User: The target is a eukaryotic glutathione peroxidase, and the binder is a 68-residue helical minibinder.

Target sequence: MASQSNTKSVHDFTVKDARGNDVNLADYKGKVLLLVNVASQCGLTNSNYTELNQLYEKYKGKGLEILAFPCNQFGAQEPGTNEEIVEFACTRFKAEFPIFDKVDVNGDNAAPLYKFLKSSKGGLFGDSIKWNFSKFLVDKDGNVVDRYAPTTSPLSIEKDIKKLLDA

Starting binder: QRREEIKRRLERTLRRLERLARETGDEEAAEVVRMVKWFMENFEVSTDADYAEMIAIARDFIEKFRRR

Folding the sequences together gives this model.
Amino acid sequence: MASQSNTKSVHDFTVKDARGNDVNLADYKGKVLLLVNVASQCGLTNSNYTELNQLYEKYKGKGLEILAFPCNQFGAQEPGTNEEIVEFACTRFKAEFPIFDKVDVNGDNAAPLYKFLKSSKGGLFGDSIKWNFSKFLVDKDGNVVDRYAPTTSPLSIEKDIKKLLDA
Amino acid sequence: QRREEIKRRLERTLRRLERLARETGDEEAAEVVRMVKWFMENFEVSTDADYAEMIAIARDFIEKFRRR
Repeated sequence: MASQSNTKSVHDFTVKDARGNDVNLADYKGKVLLLVNVASQCGLTNSNYTELNQLYEKYKGKGLEILAFPCNQFGAQEPGTNEEIVEFACTRFKAEFPIFDKVDVNGDNAAPLYKFLKSSKGGLFGDSIKWNFSKFLVDKDGNVVDRYAPTTSPLSIEKDIKKLLDA
Repeated sequence: QRREEIKRRLERTLRRLERLARETGDEEAAEVVRMVKWFMENFEVSTDADYAEMIAIARDFIEKFRRR
């Protein structure tokens, strides 16, 4: 059996938006992407949503897109429906970045996109997602270039984002 | 054994986090406590690598928090 090459990109995947419609990630070619698994009832929620919104406001016109994927696997801190999750993000934080269908990020039922992200960039000692607000940075060609821990603030990623935007 | 040593290290780190969260009332610190406890309680099939990463995340958080 032939081994798989690392030529795949984020652009090869289709995901569901919060309404259940297909979104082909090839539509994001040429954009720098920050992919984040999110939760509404986490102690990291307020700071992460605030800082993600600040990054998006500053860089959306320069080619940054933030893709938020709700996930209930960590402490059951995202129990709501997609509608409730979107309403929370929009009402509380005025978030304008897209929020997608709720997914699993670990285990047999993990979204294919997340299986790809994890295989492309493992954590410091393993590739499972460790908590809410883990982040993956993707360049304009759809290559996963970096991964950040839950406790890494979104604003601390700004230099890496600018580097990829200016490339 | 190696696993017991790793668990003891995580427990010591957890106690440091709990003290930090209690003394400051910081919601992020409280969440890191919750994260570490989750791994200790629900990680029956955990790898040594997962525990080591949790220790690293928790210790890095404590260090960065103290510099704020």

What does the site look like?

Expert: It is mostly loops, taking in target residues C42 to S47, F74 and Q77, F125 to N132, and R147 to T151. All structures and outcomes here are computed, and none is measured in an assay. Each design is compared with the parent, meaning the best design up to that point.

User: Does E53Y retain, exceed or fall short of the parent's binding?

Expert: It is predicted to fall far short. Binder E53, on helix 3, lies against target G123, L124 and F125, hydrogen-bonds to the backbone from L124 to G126, and forms a salt bridge with K130. The tyrosine design has no reliable placement, so a poor fit of the bulky ring against this loop is only an inference.

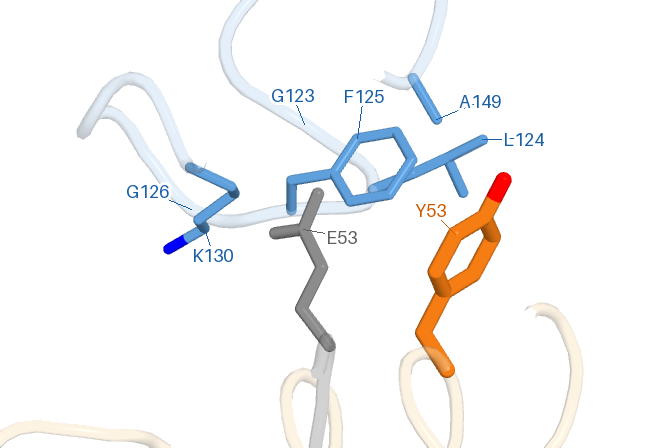
Binder change E53Y, with the old side chain gray, the new one orange, and target residues including F125, G126 and K130 blue. These views use one predicted model apiece and draw its polar contacts as dashes; the text goes by what most predictions agree on, which may be fewer bonds.

User: Is E53N beneficial, detrimental or neutral?

Expert: Detrimental, by prediction. The binder sits differently, with N53 against target W131 instead of the loop around F125. Asparagine is polar but shorter than glutamate, and may lack the reach to engage that loop.

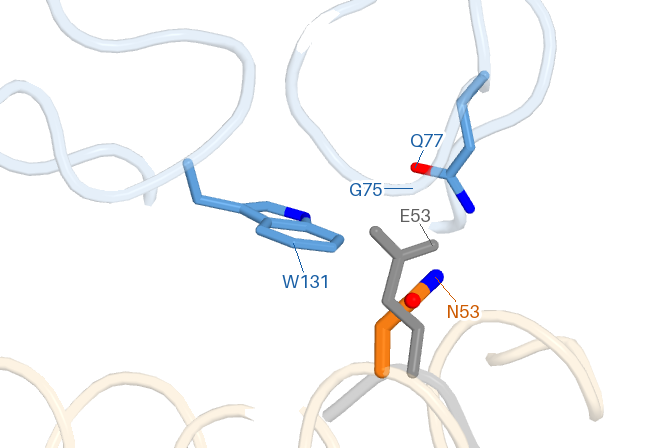
E53N near target G75, Q77 and W131, with the old binder laid onto the new pose.

User: With E53A, is binding increased, decreased or unchanged?

Expert: Predicted binding is decreased. Again the binder docks another way, and A53 meets target W131. A methyl group offers neither length nor hydrogen bonding, which plausibly explains why the original loop contacts go.

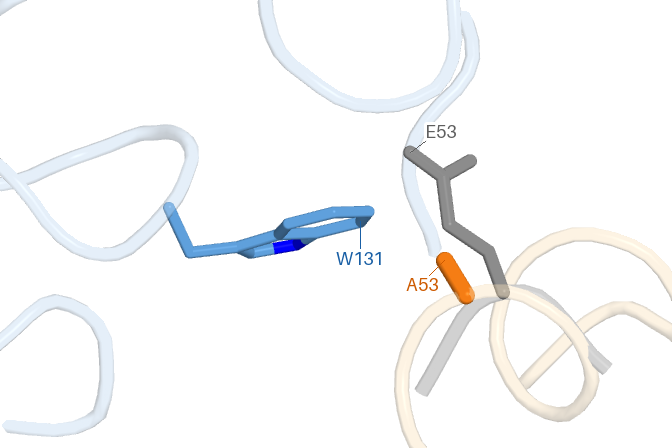
E53A beside target W131, with the old binder laid onto the new pose.

User: What's the likely effect of E31R?

Expert: Likely a large loss in predicted binding. Binder E31, on helix 2, nestles against target C42, G43 and L44 and hydrogen-bonds to Q77, W131 and the G43 backbone. No dependable arrangement emerges with arginine. Being longer, positive and a hydrogen-bond donor, it presumably cannot replace an acceptor here.

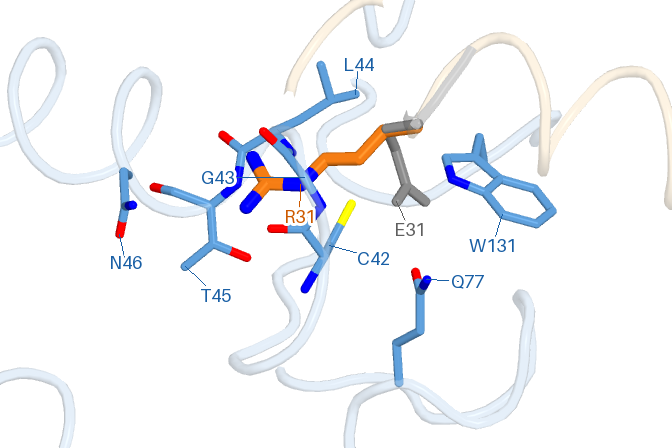
E31R laid onto the earlier design's pose, near target C42, G43, L44, Q77 and W131.

User: How does M35L fare against the parent?

Expert: It is predicted to fare worse. Both side chains touch target W131 from helix 2, but binder E53 loses its hydrogen bond to the target's G126 backbone. Branched leucine may settle against the ring less comfortably than long, flexible methionine.

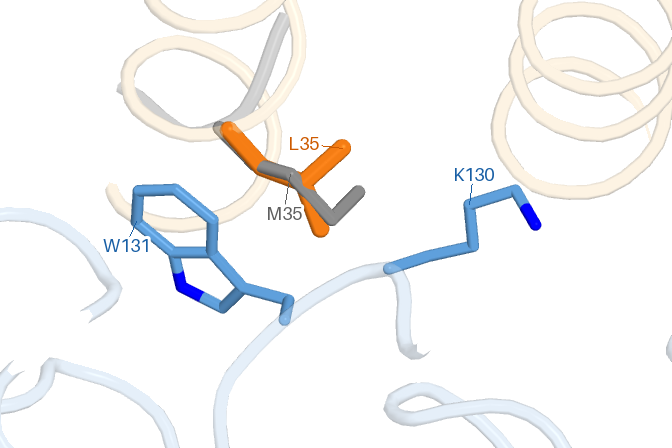
M35L beside target K130 and W131.

User: Briefly: F61Q and binding?

Expert: It impairs predicted binding. Binder F61, on helix 3, rests on target T151, which glutamine only grazes. Binder D50 and E53 also lose hydrogen bonds to target S128 and G126, respectively, and binder I57 leaves target K130. The large nonpolar ring may help seat the whole helix.

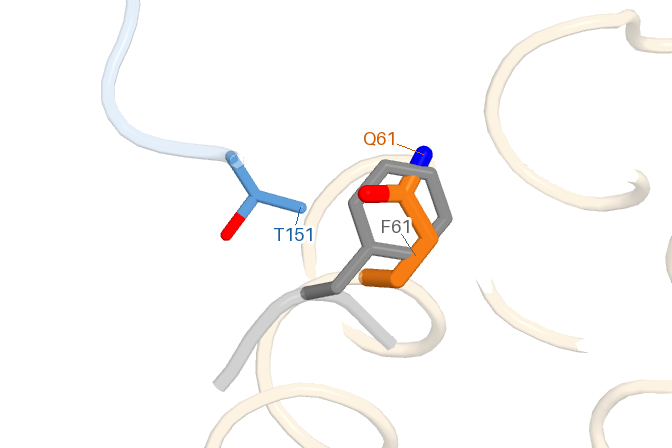
F61Q beside target T151.

User: Does T13I match, exceed or fall short of the parent?

Expert: It exceeds it in predicted binding and becomes the new parent. Neither residue, on helix 1, keeps contact with the target, and binder E53 loses its hydrogen bond to target G126, so the contacts don't explain the gain. Isoleucine suits a helix better than threonine and might steady the binder's fold.

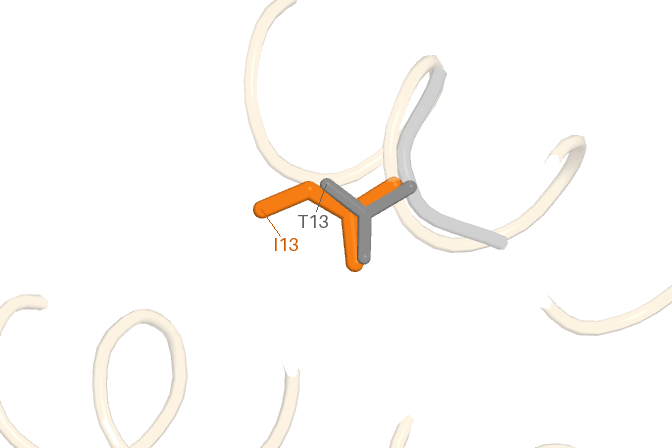
T13I, with no target residue near enough to draw.

User: Which label fits E53L: beneficial, detrimental or neutral?

Expert: The predicted effect is detrimental. Leucine still touches target F125 and K130 but cannot form glutamate's salt bridge, and binder I57 loses contact with that lysine. Nonpolar packing alone seems insufficient, suggesting that this position favors a polar tip.

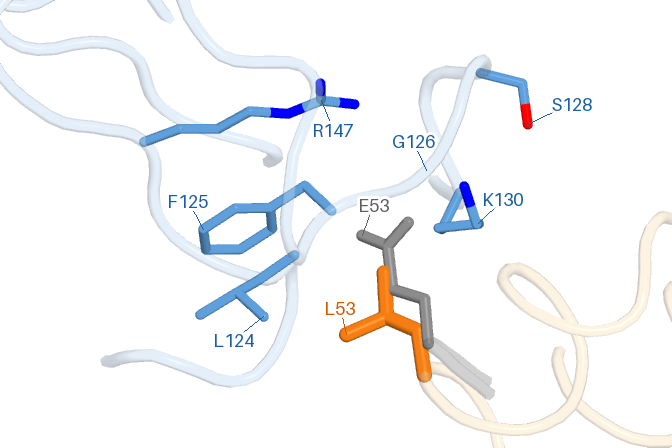
E53L among target residues including F125, K130 and R147.

User: Classify binding with A58P: increased, decreased or unchanged.

Expert: Increased, as modelled, so the parent now carries T13I/A58P. Neither residue at this helix 3 position makes lasting target contact. However, binder E53 regains its hydrogen bond to the backbone of target G126, and binder K64 gains one to that of target T151. Proline usually disrupts helices; here it might bend one favorably.

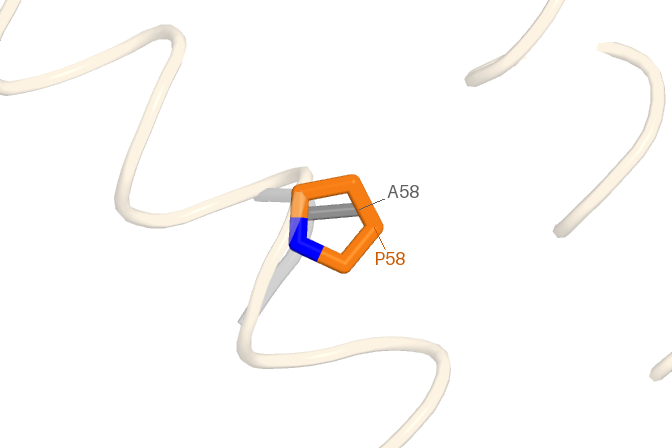
A58P, with no target residue close enough to show.

User: What is D50Y likely to do?

Expert: A large loss in binding is expected. Binder D50, on helix 3, touches target G126, hydrogen-bonds to the D127 and S128 backbone, and pairs with the charge of K130, despite negative D127 nearby. Tyrosine merely leans on K130. Binder E53 also lets go of target F125 and G126, and binder M54 of target K130. A compact carboxylate appears to suit this loop much better.

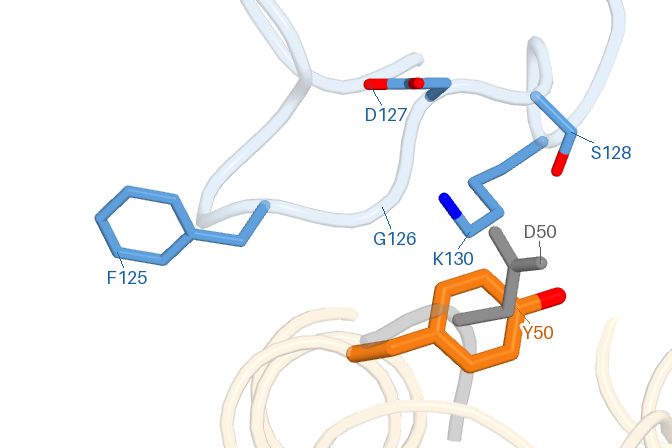
D50Y beside target G126, D127, S128 and K130.

User: How does E31R fare on the current parent?

Expert: It fares far worse in prediction here too. Binder E31 still hydrogen-bonds to target G43, Q77 and W131 in the parent, while the arginine design cannot be placed with confidence. The same mismatch of size and hydrogen bonding probably applies.

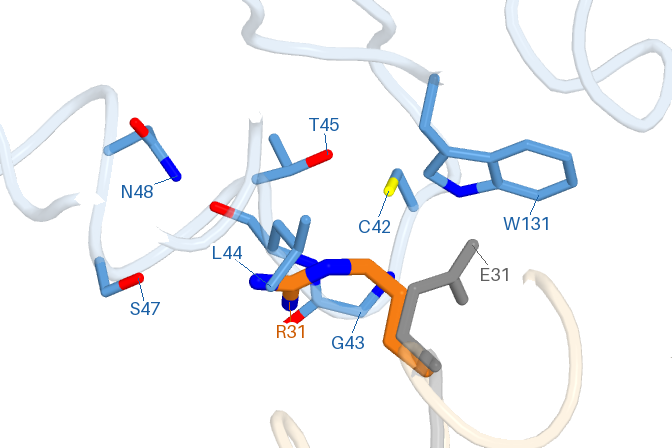
E31R laid onto the earlier design's pose, near target C42, G43, L44 and W131.

User: In short: W38Y and binding?

Expert: It improves predicted binding, making T13I/W38Y/A58P the parent. On helix 2, tryptophan touches target W131, whereas tyrosine meets both F74 and W131, perhaps because the smaller ring fits this aromatic patch better. Binder E53 gains a salt bridge with target R147, although binder M54 leaves target K130 and binder K64 loses its hydrogen bond to target T151.

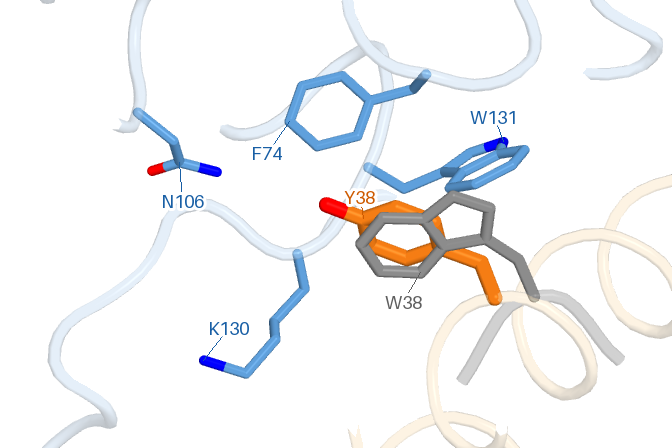
W38Y with target F74, N106, K130 and W131.

User: Does M35G keep, surpass or fall short of the parent's binding?

Expert: Its computed binding falls far short. Binder M35 now lies against target W131 and P150, while glycine scarcely reaches W131. Binder D50 and E53 also lose their contacts with target G126. Removing the side chain probably leaves a gap, and glycine may loosen the helix.

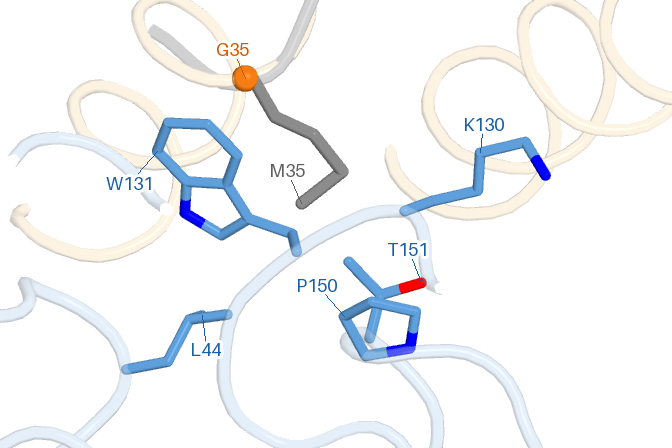
M35G near target residues including W131 and P150.

User: Choose a label for F61H: beneficial, detrimental or neutral.

Expert: Strongly detrimental, by prediction. Histidine does not hold phenylalanine's contact with target T151, and the binder shifts. Its F39 and F43 pick up target F125, with F43 also reaching target K130, but its R34 leaves target W131 and its D50 leaves target G126 and D127. A smaller, more polar ring seems a poor substitute.

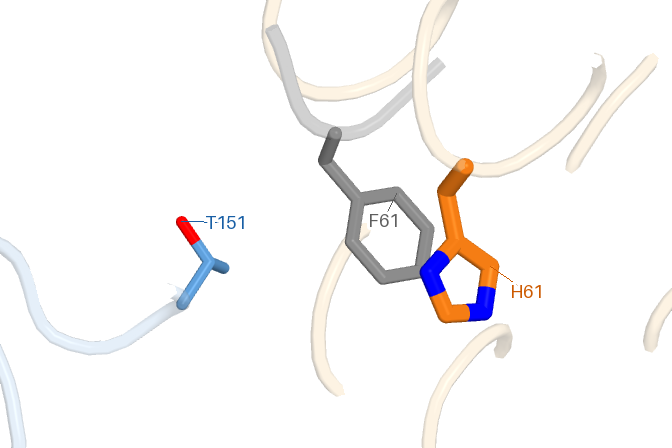
F61H with target T151.

User: Does E28F leave binding increased, decreased or unchanged?

Expert: Predicted binding is about unchanged, and the parent stays. Binder E28, on helix 2, touches target L44 and hydrogen-bonds to S47. Phenylalanine keeps L44, gives up the hydrogen bond and reaches target T151, while binder T47 and D50 gain packing against target D127. The added packing may offset the lost bond.

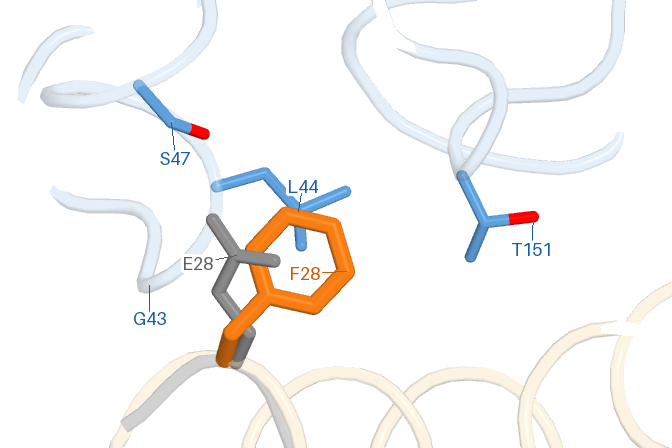
E28F among target G43, L44, S47 and T151.

User: What's the likely effect of F61S?

Expert: Likely a large drop in modelled binding. Serine loses phenylalanine's hold on target T151, and binder D50 loses its contact with target G126 and its hydrogen bonds to the D127 and S128 backbone. This again suggests that nonpolar bulk here supports contacts farther along helix 3.

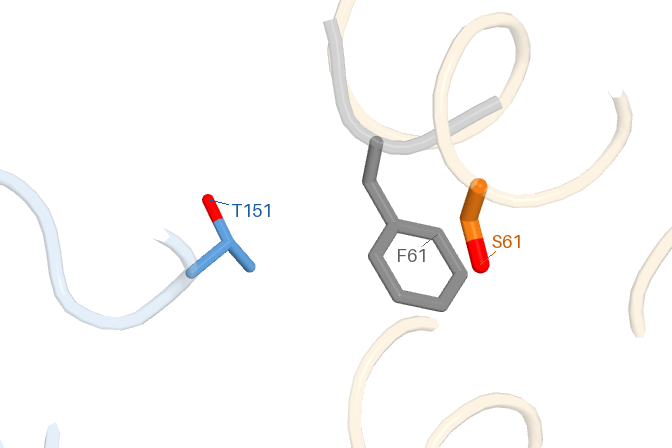
F61S with target T151.

User: How does E53Q fare?

Expert: About equally in prediction, so the parent keeps E53. That glutamate touches target F125, hydrogen-bonds to the G126 backbone and forms salt bridges with K130 and R147. Glutamine keeps F125 and bonds to the target's L124 backbone, without the salt bridges. Length and a polar tip therefore seem more important than charge.

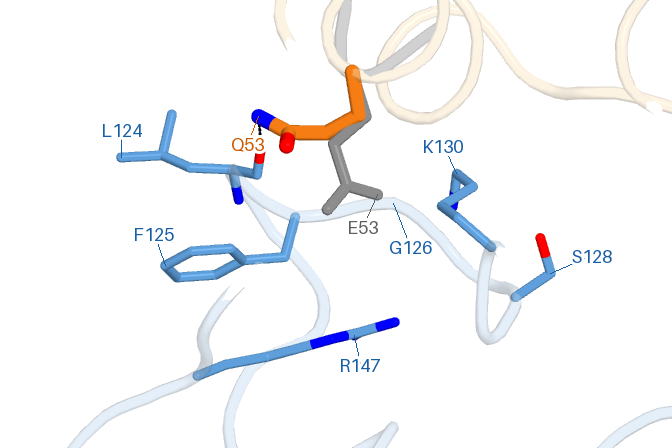
E53Q near target L124, F125, G126, K130 and R147.

User: Which design ranks best overall?

Expert: T13I/W38Y/A58P, which is predicted to bind far better than the start and has a confidently modelled interface.

Final binder: QRREEIKRRLERILRRLERLARETGDEEAAEVVRMVKYFMENFEVSTDADYAEMIAIPRDFIEKFRRR

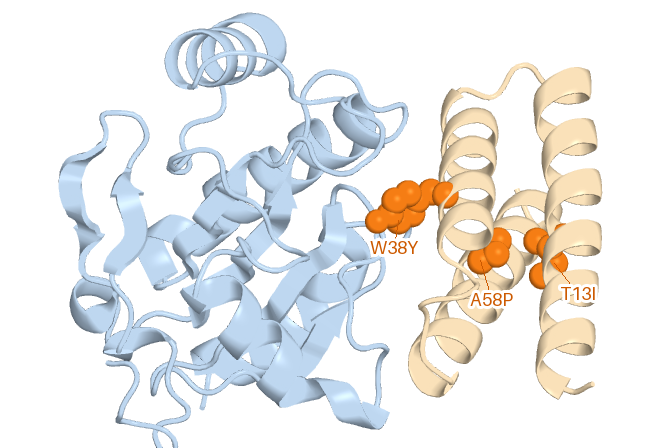
The whole final complex, with the target pale blue, the binder pale orange, and side chains that differ from the start as orange spheres.

User: What does this target want from a binder?

Expert: The predictions favor polar side chains that engage the target's loop backbone, supported by nonpolar packing. On binder helix 2, that means glutamate at 31 for target G43, Q77 and W131, flexible methionine at 35 for target W131 and P150, and tyrosine at 38 for target F74 and W131. Binder position 28 accepts glutamate or phenylalanine.

On helix 3, they favor aspartate at 50 for the target's D127 and S128 backbone and K130, glutamate or glutamine at 53 for the loop around target F125, and phenylalanine at 61 for target T151. Binder I13 and P58 are also favored, apparently acting indirectly.

The predictions argue against arginine at binder position 31, leucine or glycine at 35, tyrosine at 50, short, nonpolar or bulky aromatic side chains at 53, and smaller, more polar ones at 61.